# Edits to a minibinder against Cmr5

The target is the CRISPR type III-B/RAMP module-associated protein Cmr5 from Verrucomicrobiota.

Target sequence: MKNLEQIRAANALAYAEAGVNTRGSQGGEVVKKLPALIMSNGLLAAGAFAYAKGLGEGWYVCFDHLARHLAHEDVGVVPRDKGNLKAMLDYLTKEADSGTLKQATDEALAWLCYAKRFVKKDNEEEAKE

Starting binder sequence: MNEELLQRIIDQYVSAFLRLMAEFEGEDDGAGLSKEEKAELALEGIKLLIPAAEKEVREIENQ

In silico complex, binder last:
Amino acid sequence: MKNLEQIRAANALAYAEAGVNTRGSQGGEVVKKLPALIMSNGLLAAGAFAYAKGLGEGWYVCFDHLARHLAHEDVGVVPRDKGNLKAMLDYLTKEADSGTLKQATDEALAWLCYAKRFVKKDNEEEAKE
Amino acid sequence: MNEELLQRIIDQYVSAFLRLMAEFEGEDDGAGLSKEEKAELALEGIKLLIPAAEKEVREIENQ
């Protein structure tokens, strides 16, 4: 069985390699900004903001993958059927207690540490290959 | 339930949400959404936060 650090890294790499939109409307990678938004506003307000940006927006897509990680069977912070942004938010706002919300926030930030390393600015990382 | 406390907590969540929407408000170039669809999503975002405020008030009242 993989340890939690391996699971965080694997799920973050899957996001980075999914070929999905990783950028906000202003440009720049959302994973570079999202940790500060979560620390300043909380996971729920940041998640609701991402939801309001709409399905194709980088904020929403990033939060979908974050929710997928939290619902991963070996992570287990949210139930397995809550591995998308809307379902995660519904669970965390309506069903989960504050302890679970704290766990979700901590794990989201840990996952984002890996995600922002793997979602790189294209020019510099391509030059090193 | 304490309605004044509930209103204050709702205001905290809604204010945080609106600050984020304003800070990252630019021309919407990604989703292809109409003004009506954007308004619906913003309302849905706010509505997601109401149960969180209600739950927080209940937890405070149970302590």

All structures and outcomes below are computed rather than measured, with each effect on binding judged by how a model scores the interface.

## The first helix and the loop

The variant Phe17Tyr, in the binder's first helix, is inferior by the score to its parent, the starting design. Phe17 rests against the target's Ala48, Phe49 and Ala52, and tyrosine keeps these neighbours. Its hydroxyl finds no hydrogen-bond partner on the target, which suggests that a polar tip is a burden on this nonpolar patch. A new backbone hydrogen bond between the binder's Ala52 and the target's Thr93 does not compensate, and phenylalanine stays.

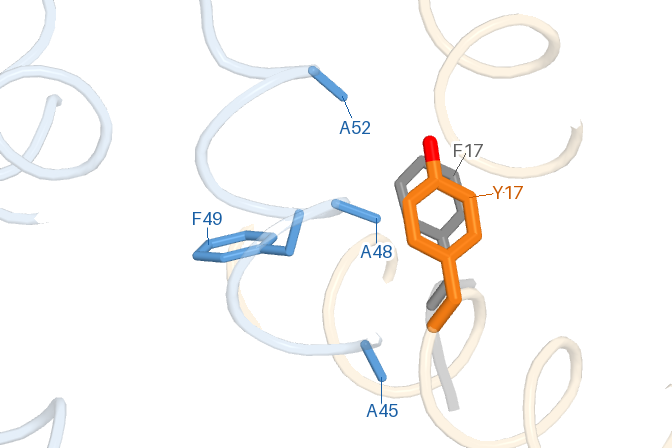
Phe17Tyr beside the target's Ala45, Ala48, Phe49 and Ala52, with the old side chain gray, the new one orange and target residues blue. Here and below, any dashes link polar atoms that lie close in one sampled model; the description keeps to bonds found in a majority of the models.

Gly30Glu, in the loop between the binder's helices, leaves predicted binding about the same. Gly30 makes a backbone hydrogen bond to the target's Glu57, whereas glutamate loses that bond and brings a like charge close. Both changes look unfavorable, so the contacts do not explain the tie. The parent is retained.

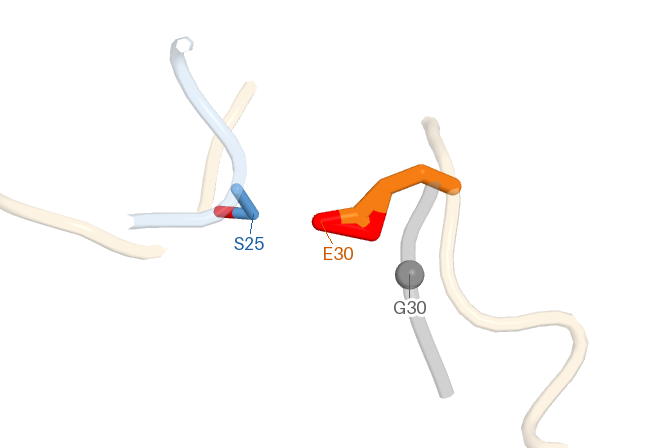
Gly30Glu near the target's Ser25, with the old binder laid onto the new pose.

With Arg19Ser in the first helix, the binder is far less likely to bind, by the model. Arg19 only grazes the target's Asn41, yet the variant has no reliable placement on the target. So light a contact hardly accounts for the loss, although serine's lower helix propensity may contribute. Arginine remains.

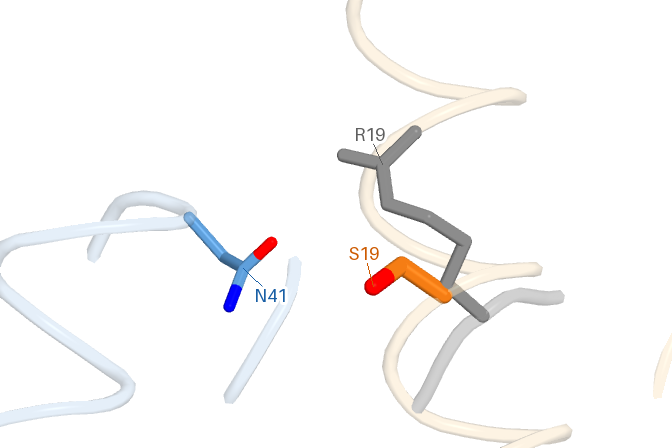
Arg19Ser beside the target's Asn41.

## Contacts along both helices

Combining Tyr13Leu and Phe17Met in the first helix with Pro51Tyr in the second makes predicted binding much weaker. In the parent, Tyr13 covers the target's Leu44, Phe17 occupies its nonpolar patch, and Pro51 lies against the target's Thr93 and Lys94. The model cannot dock the variant with confidence. Removing aromatic surface from one helix or adding bulk to the other could be responsible, but the edits cannot be separated, and none is kept.

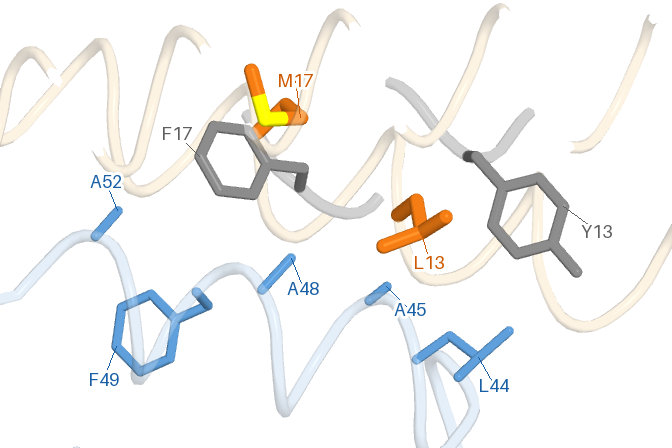
Phe17Met and Tyr13Leu laid onto the parent's pose, by the target's Leu44, Ala45, Ala48, Phe49 and Ala52.

Glu59Leu, near the end of the second helix, weakens predicted binding. Glutamate accepts a hydrogen bond from the backbone of the target's Ser98, while leucine merely brushes that residue. The binder's Lys55 gains bonds to the backbone of the target's Leu92 and Thr93, but these apparently do not replace the polar anchor. Glu59 is retained.

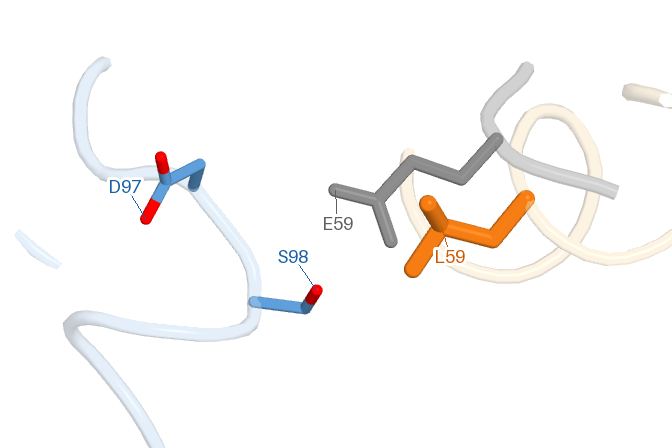
Glu59Leu next to the target's Asp97 and Ser98.

The second-helix variant Leu48Asp is far inferior by the score. Leu48 packs against the target's Tyr51 and Lys86, and with aspartate the complex becomes uncertain. Although a nearby lysine might seem to invite an acid, the site probably needs nonpolar surface, which a short, charged side chain cannot supply. The edit is discarded.

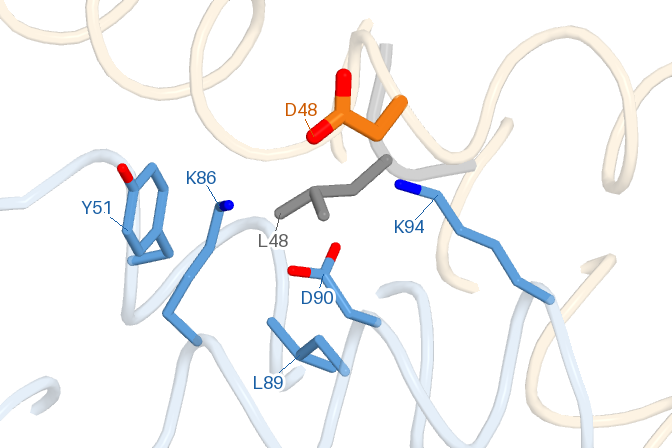
Leu48Asp laid onto the parent's pose, among the target's Tyr51, Lys86, Leu89, Asp90 and Lys94.

Gly45Ala, also in the second helix, strengthens predicted binding. Glycine scarcely reaches the target's Ala48, whereas the new methyl group packs against it. The binder's Leu48 and Ala52 also gain hydrogen bonds through their backbones to the target's Thr93, while the binder's Lys55 stops packing there. Alanine plausibly fills a small gap and steadies the helix. This variant becomes the parent.

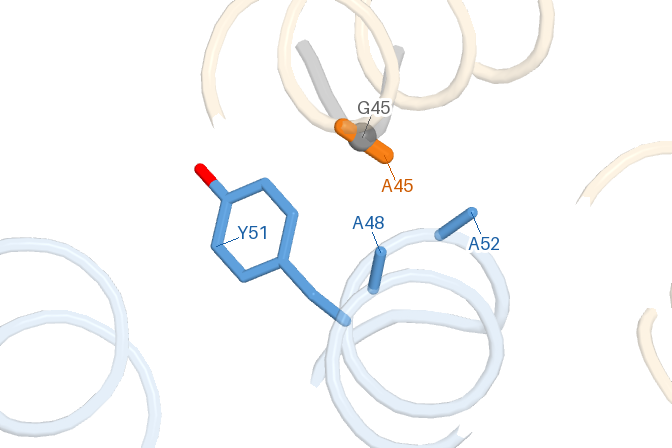
Gly45Ala facing the target's Ala48, Tyr51 and Ala52.

## The loop and its flanking helices

A variant carrying Glu27His and Asp28Gln in the loop, together with Ala45Val, is much less likely to bind, by the model. In the parent, Glu27 bonds through its backbone to the target's Ser25 and leans on Gln26, while the binder's Asp28 lightly contacts the target's Ser25, Lys53 and Glu57. No dependable pose emerges. Branched valine may crowd the space that alanine fills, or the loop may need its acids. The cause is unresolved, and all three edits are dropped.

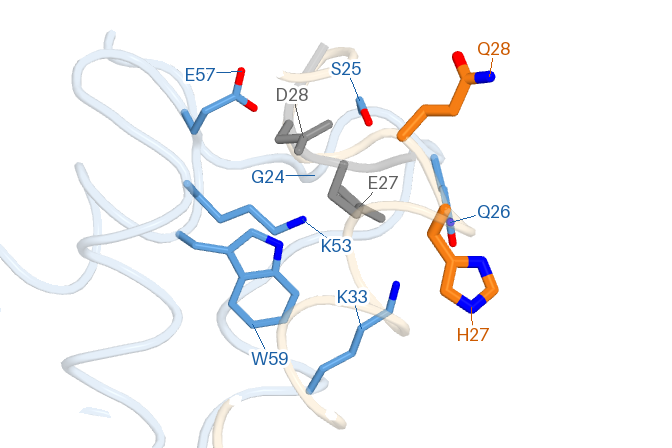
Glu27His and Asp28Gln laid onto the parent's pose, near the target's Ser25, Gln26, Lys53, Glu57 and Trp59.

Gly30Glu, now made on the parent containing Ala45, is again level by the score. The backbone bond to the target's Glu57 gives way to a faint contact. The binder's Glu25 gains a backbone bond to the target's Gln26, while the binder's Glu27 loses its bond to the target's Ser25. The loop seems to exchange contacts without net benefit, and the parent stands.

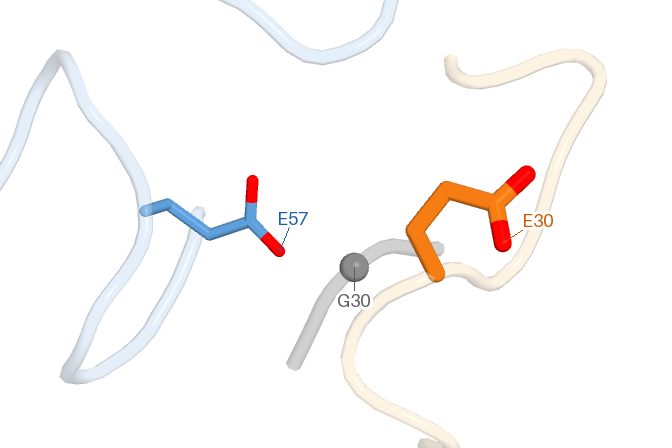
Gly30Glu beside the target's Glu57.

Making Glu27Asp, Gly30Glu and Ala31Ser together yields a variant that is superior by the score. Asp27 packs against the target's Gly24 and Gln26, and hydrogen-bonds to the backbone of Ser25 and Gln26 and to the side chains of Ser25 and Trp59. Glu30 now keeps the backbone bond to the target's Glu57 and packs against it and Ser25, while Ser31 preserves alanine's contacts with Glu57. The binder's Asp28 gains a salt bridge to the target's Lys53, and the binder's Asp29 a backbone bond to Glu57.

The shorter acid at position 27 may fit the target's loop more closely. Gly30Glu was neutral alone, but no variant isolates the other edits, so the credit belongs to the set. All three pass into the new parent.

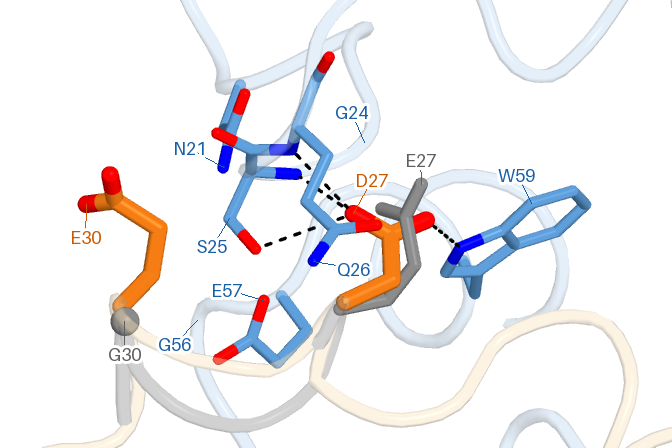
Glu27Asp and Gly30Glu with the target's Gly24, Ser25, Gln26, Glu57 and Trp59.

Predicted binding becomes far weaker with Glu23Ser and Phe24Tyr in the first helix and Glu30Ile in the loop. Glu23 hardly contacts the target's Leu37, but Phe24 nestles among the target's Lys33, Leu37, Phe49 and Trp59, and Glu30 lies against its Ser25 and Glu57. The variant cannot be placed reliably. A hydroxyl in the largely nonpolar Phe24 site is one possible cause, though the other edits may share responsibility. None is adopted.

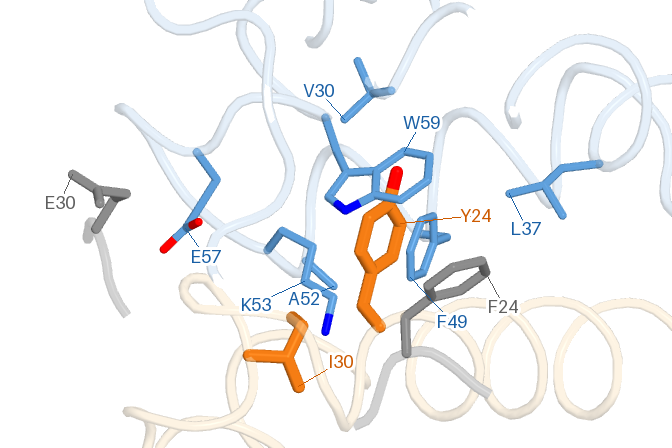
Phe24Tyr and Glu30Ile laid onto the parent's pose, by the target's Leu37, Phe49, Lys53, Glu57 and Trp59.

## The helical face toward the target's Tyr51 and Asn41

Glu44Leu, in the second helix, leaves the binder far less likely to bind, by the model. Glu44 both packs against the target's Tyr51 and hydrogen-bonds to it, and the leucine variant has no well-defined pose. Leucine could offer packing but no bond to the tyrosine hydroxyl, so the polar interaction is probably important. Glutamate is kept.

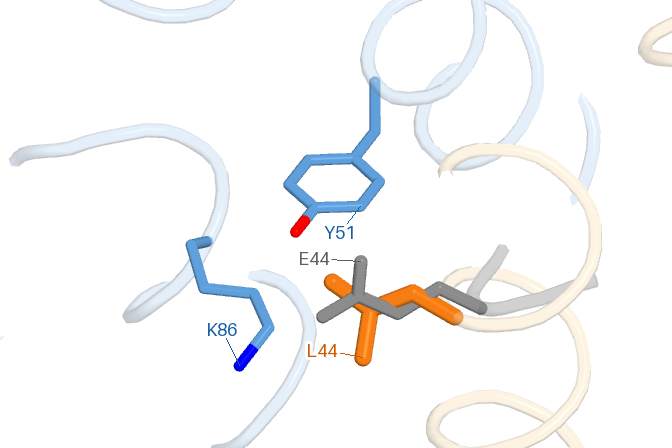
Glu44Leu laid onto the parent's pose, near the target's Tyr51 and Lys86.

Pairing Leu20Tyr in the first helix with Gly26Ser in the loop gives a much inferior score. Tyrosine preserves leucine's packing against the target's Leu37, Asn41 and Phe49, and adds hydrogen bonds to Asn41 and the Leu37 backbone. The loop, however, loses its hold in several places. Ser26 lacks glycine's backbone bond to the target's Gln26, the binder's Asp27 and Asp28 lose bonds to the target's Ser25, and the binder's Asp29 loses its bond to the target's Glu57. Either the larger ring or the loss of glycine's flexibility might displace the loop. Neither edit is carried forward.

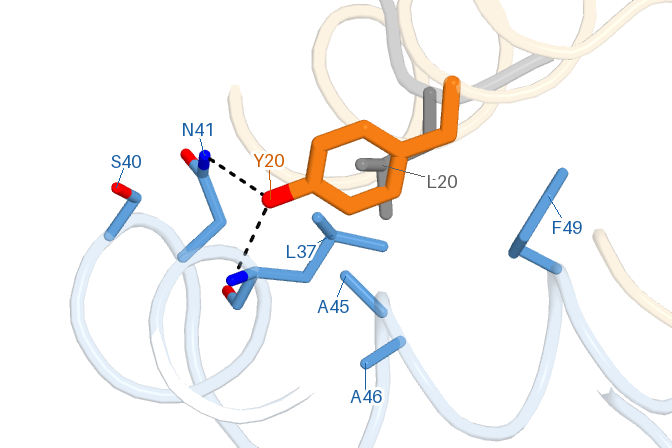
Leu20Tyr among the target's Leu37, Ser40, Asn41, Ala45, Ala46 and Phe49.

Leu49Ala, in the second helix, greatly weakens predicted binding. Leu49 lies against the target's Leu44 and Ala48, and after the edit the model finds no convincing arrangement. Alanine presumably falls short of this surface and leaves a cavity, so leucine stays.

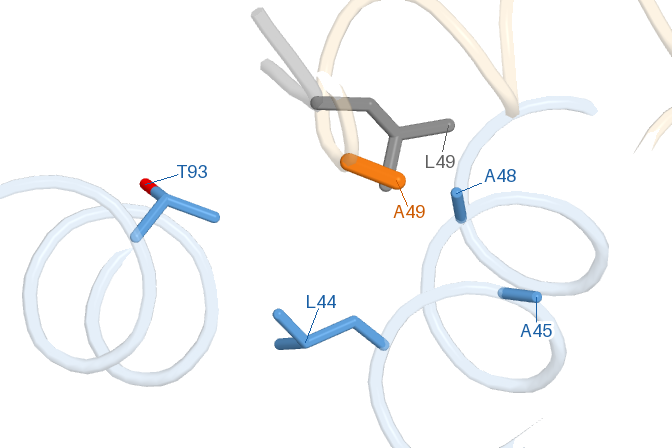
Leu49Ala laid onto the parent's pose, by the target's Leu44, Ala45, Ala48 and Thr93.

Earlier in the same helix, Leu41Lys proves inferior by the score. Leucine contacts the target's Tyr51 and Ala52, while lysine keeps only Ala52. The binder's Asp28 also loses its links to the target's Ser25 and Lys53, and the binder's Ser31 no longer packs against the target's Glu57. A flexible, charged side chain seems to cover this patch less well. The parent is unchanged.

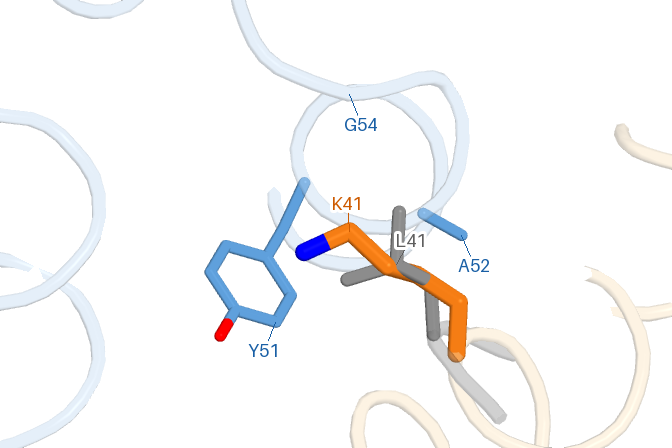
Leu41Lys beside the target's Tyr51, Ala52 and Gly54.

## The polar edge near the target's Ser25 and Glu57

Glu23Gln in the first helix and Asp29Lys in the loop together make the binder more likely to bind, by the model. Gln23 stays in marginal contact with the target's Leu37. Lys29 keeps the backbone bonds to the target's Ser25 and Glu57 and adds packing against Ser25. The gain comes even though the binder's Gly26 loses its bond to the target's Gln26 and the binder's Asp28 loses its salt bridge to the target's Lys53. Less negative charge near the target's Glu57 may help, although neither edit is tested alone. Both are kept.

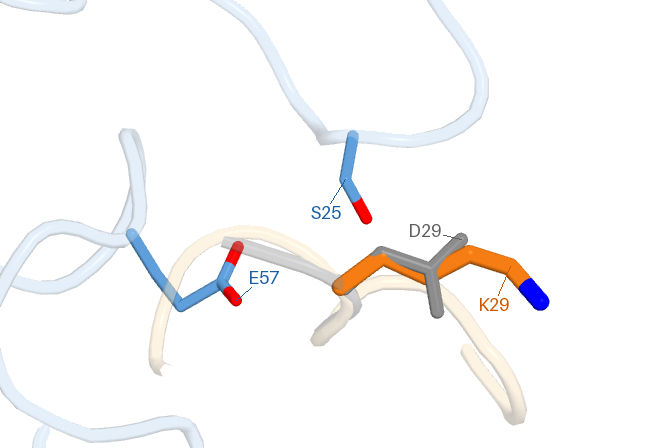
Asp29Lys beside the target's Ser25 and Glu57.

## What the predictions favor

The best design overall carries Glu23Gln, Glu27Asp, Asp29Lys, Gly30Glu, Ala31Ser and Gly45Ala. Its interface is modelled with confidence, and its predicted binding is much stronger than that of the starting design.

Final binder sequence: MNEELLQRIIDQYVSAFLRLMAQFEGDDKESGLSKEEKAELALEAIKLLIPAAEKEVREIENQ

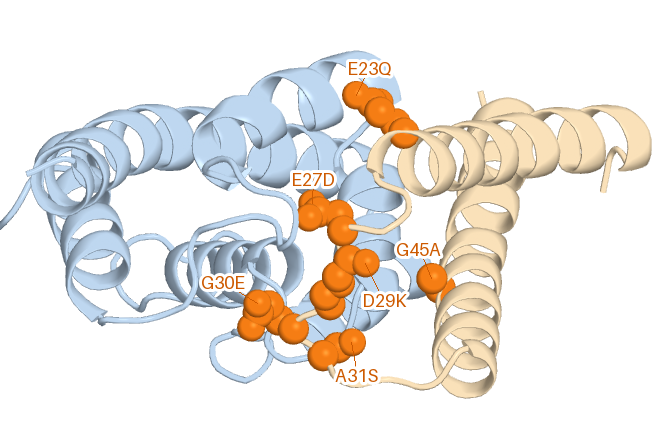
The final complex, with the target pale blue, the binder pale orange and side chains that differ from the start as orange spheres.

The predictions favor a nonpolar helical face over the target's Leu37, Leu44, Ala48, Phe49, Tyr51 and Ala52. On the binder, this means phenylalanine at 17, leucines at 41, 48 and 49, and a small alanine at 45. Tyr13, Leu20, Phe24 and Pro51 also pack at the interface, though they are edited only in combinations.

Around this face, the model prefers polar partners: the binder's Glu44 for the target's Tyr51, Glu59 for its Ser98, and Arg19, which hydrogen-bonds to its Asn41 in the final design. The favored binder loop places Asp27 against the target's Ser25, Gln26 and Trp59, and presents the backbone of residues 29 to 31 to the target's Glu57.

The predictions argue against adding a hydroxyl at 17, introducing charge at 41 or 48, shortening 19 or 49, and replacing the acids at 44 or 59 with leucine. They also caution against accepting new hydrogen bonds in one place at the cost of the loop's fit in another.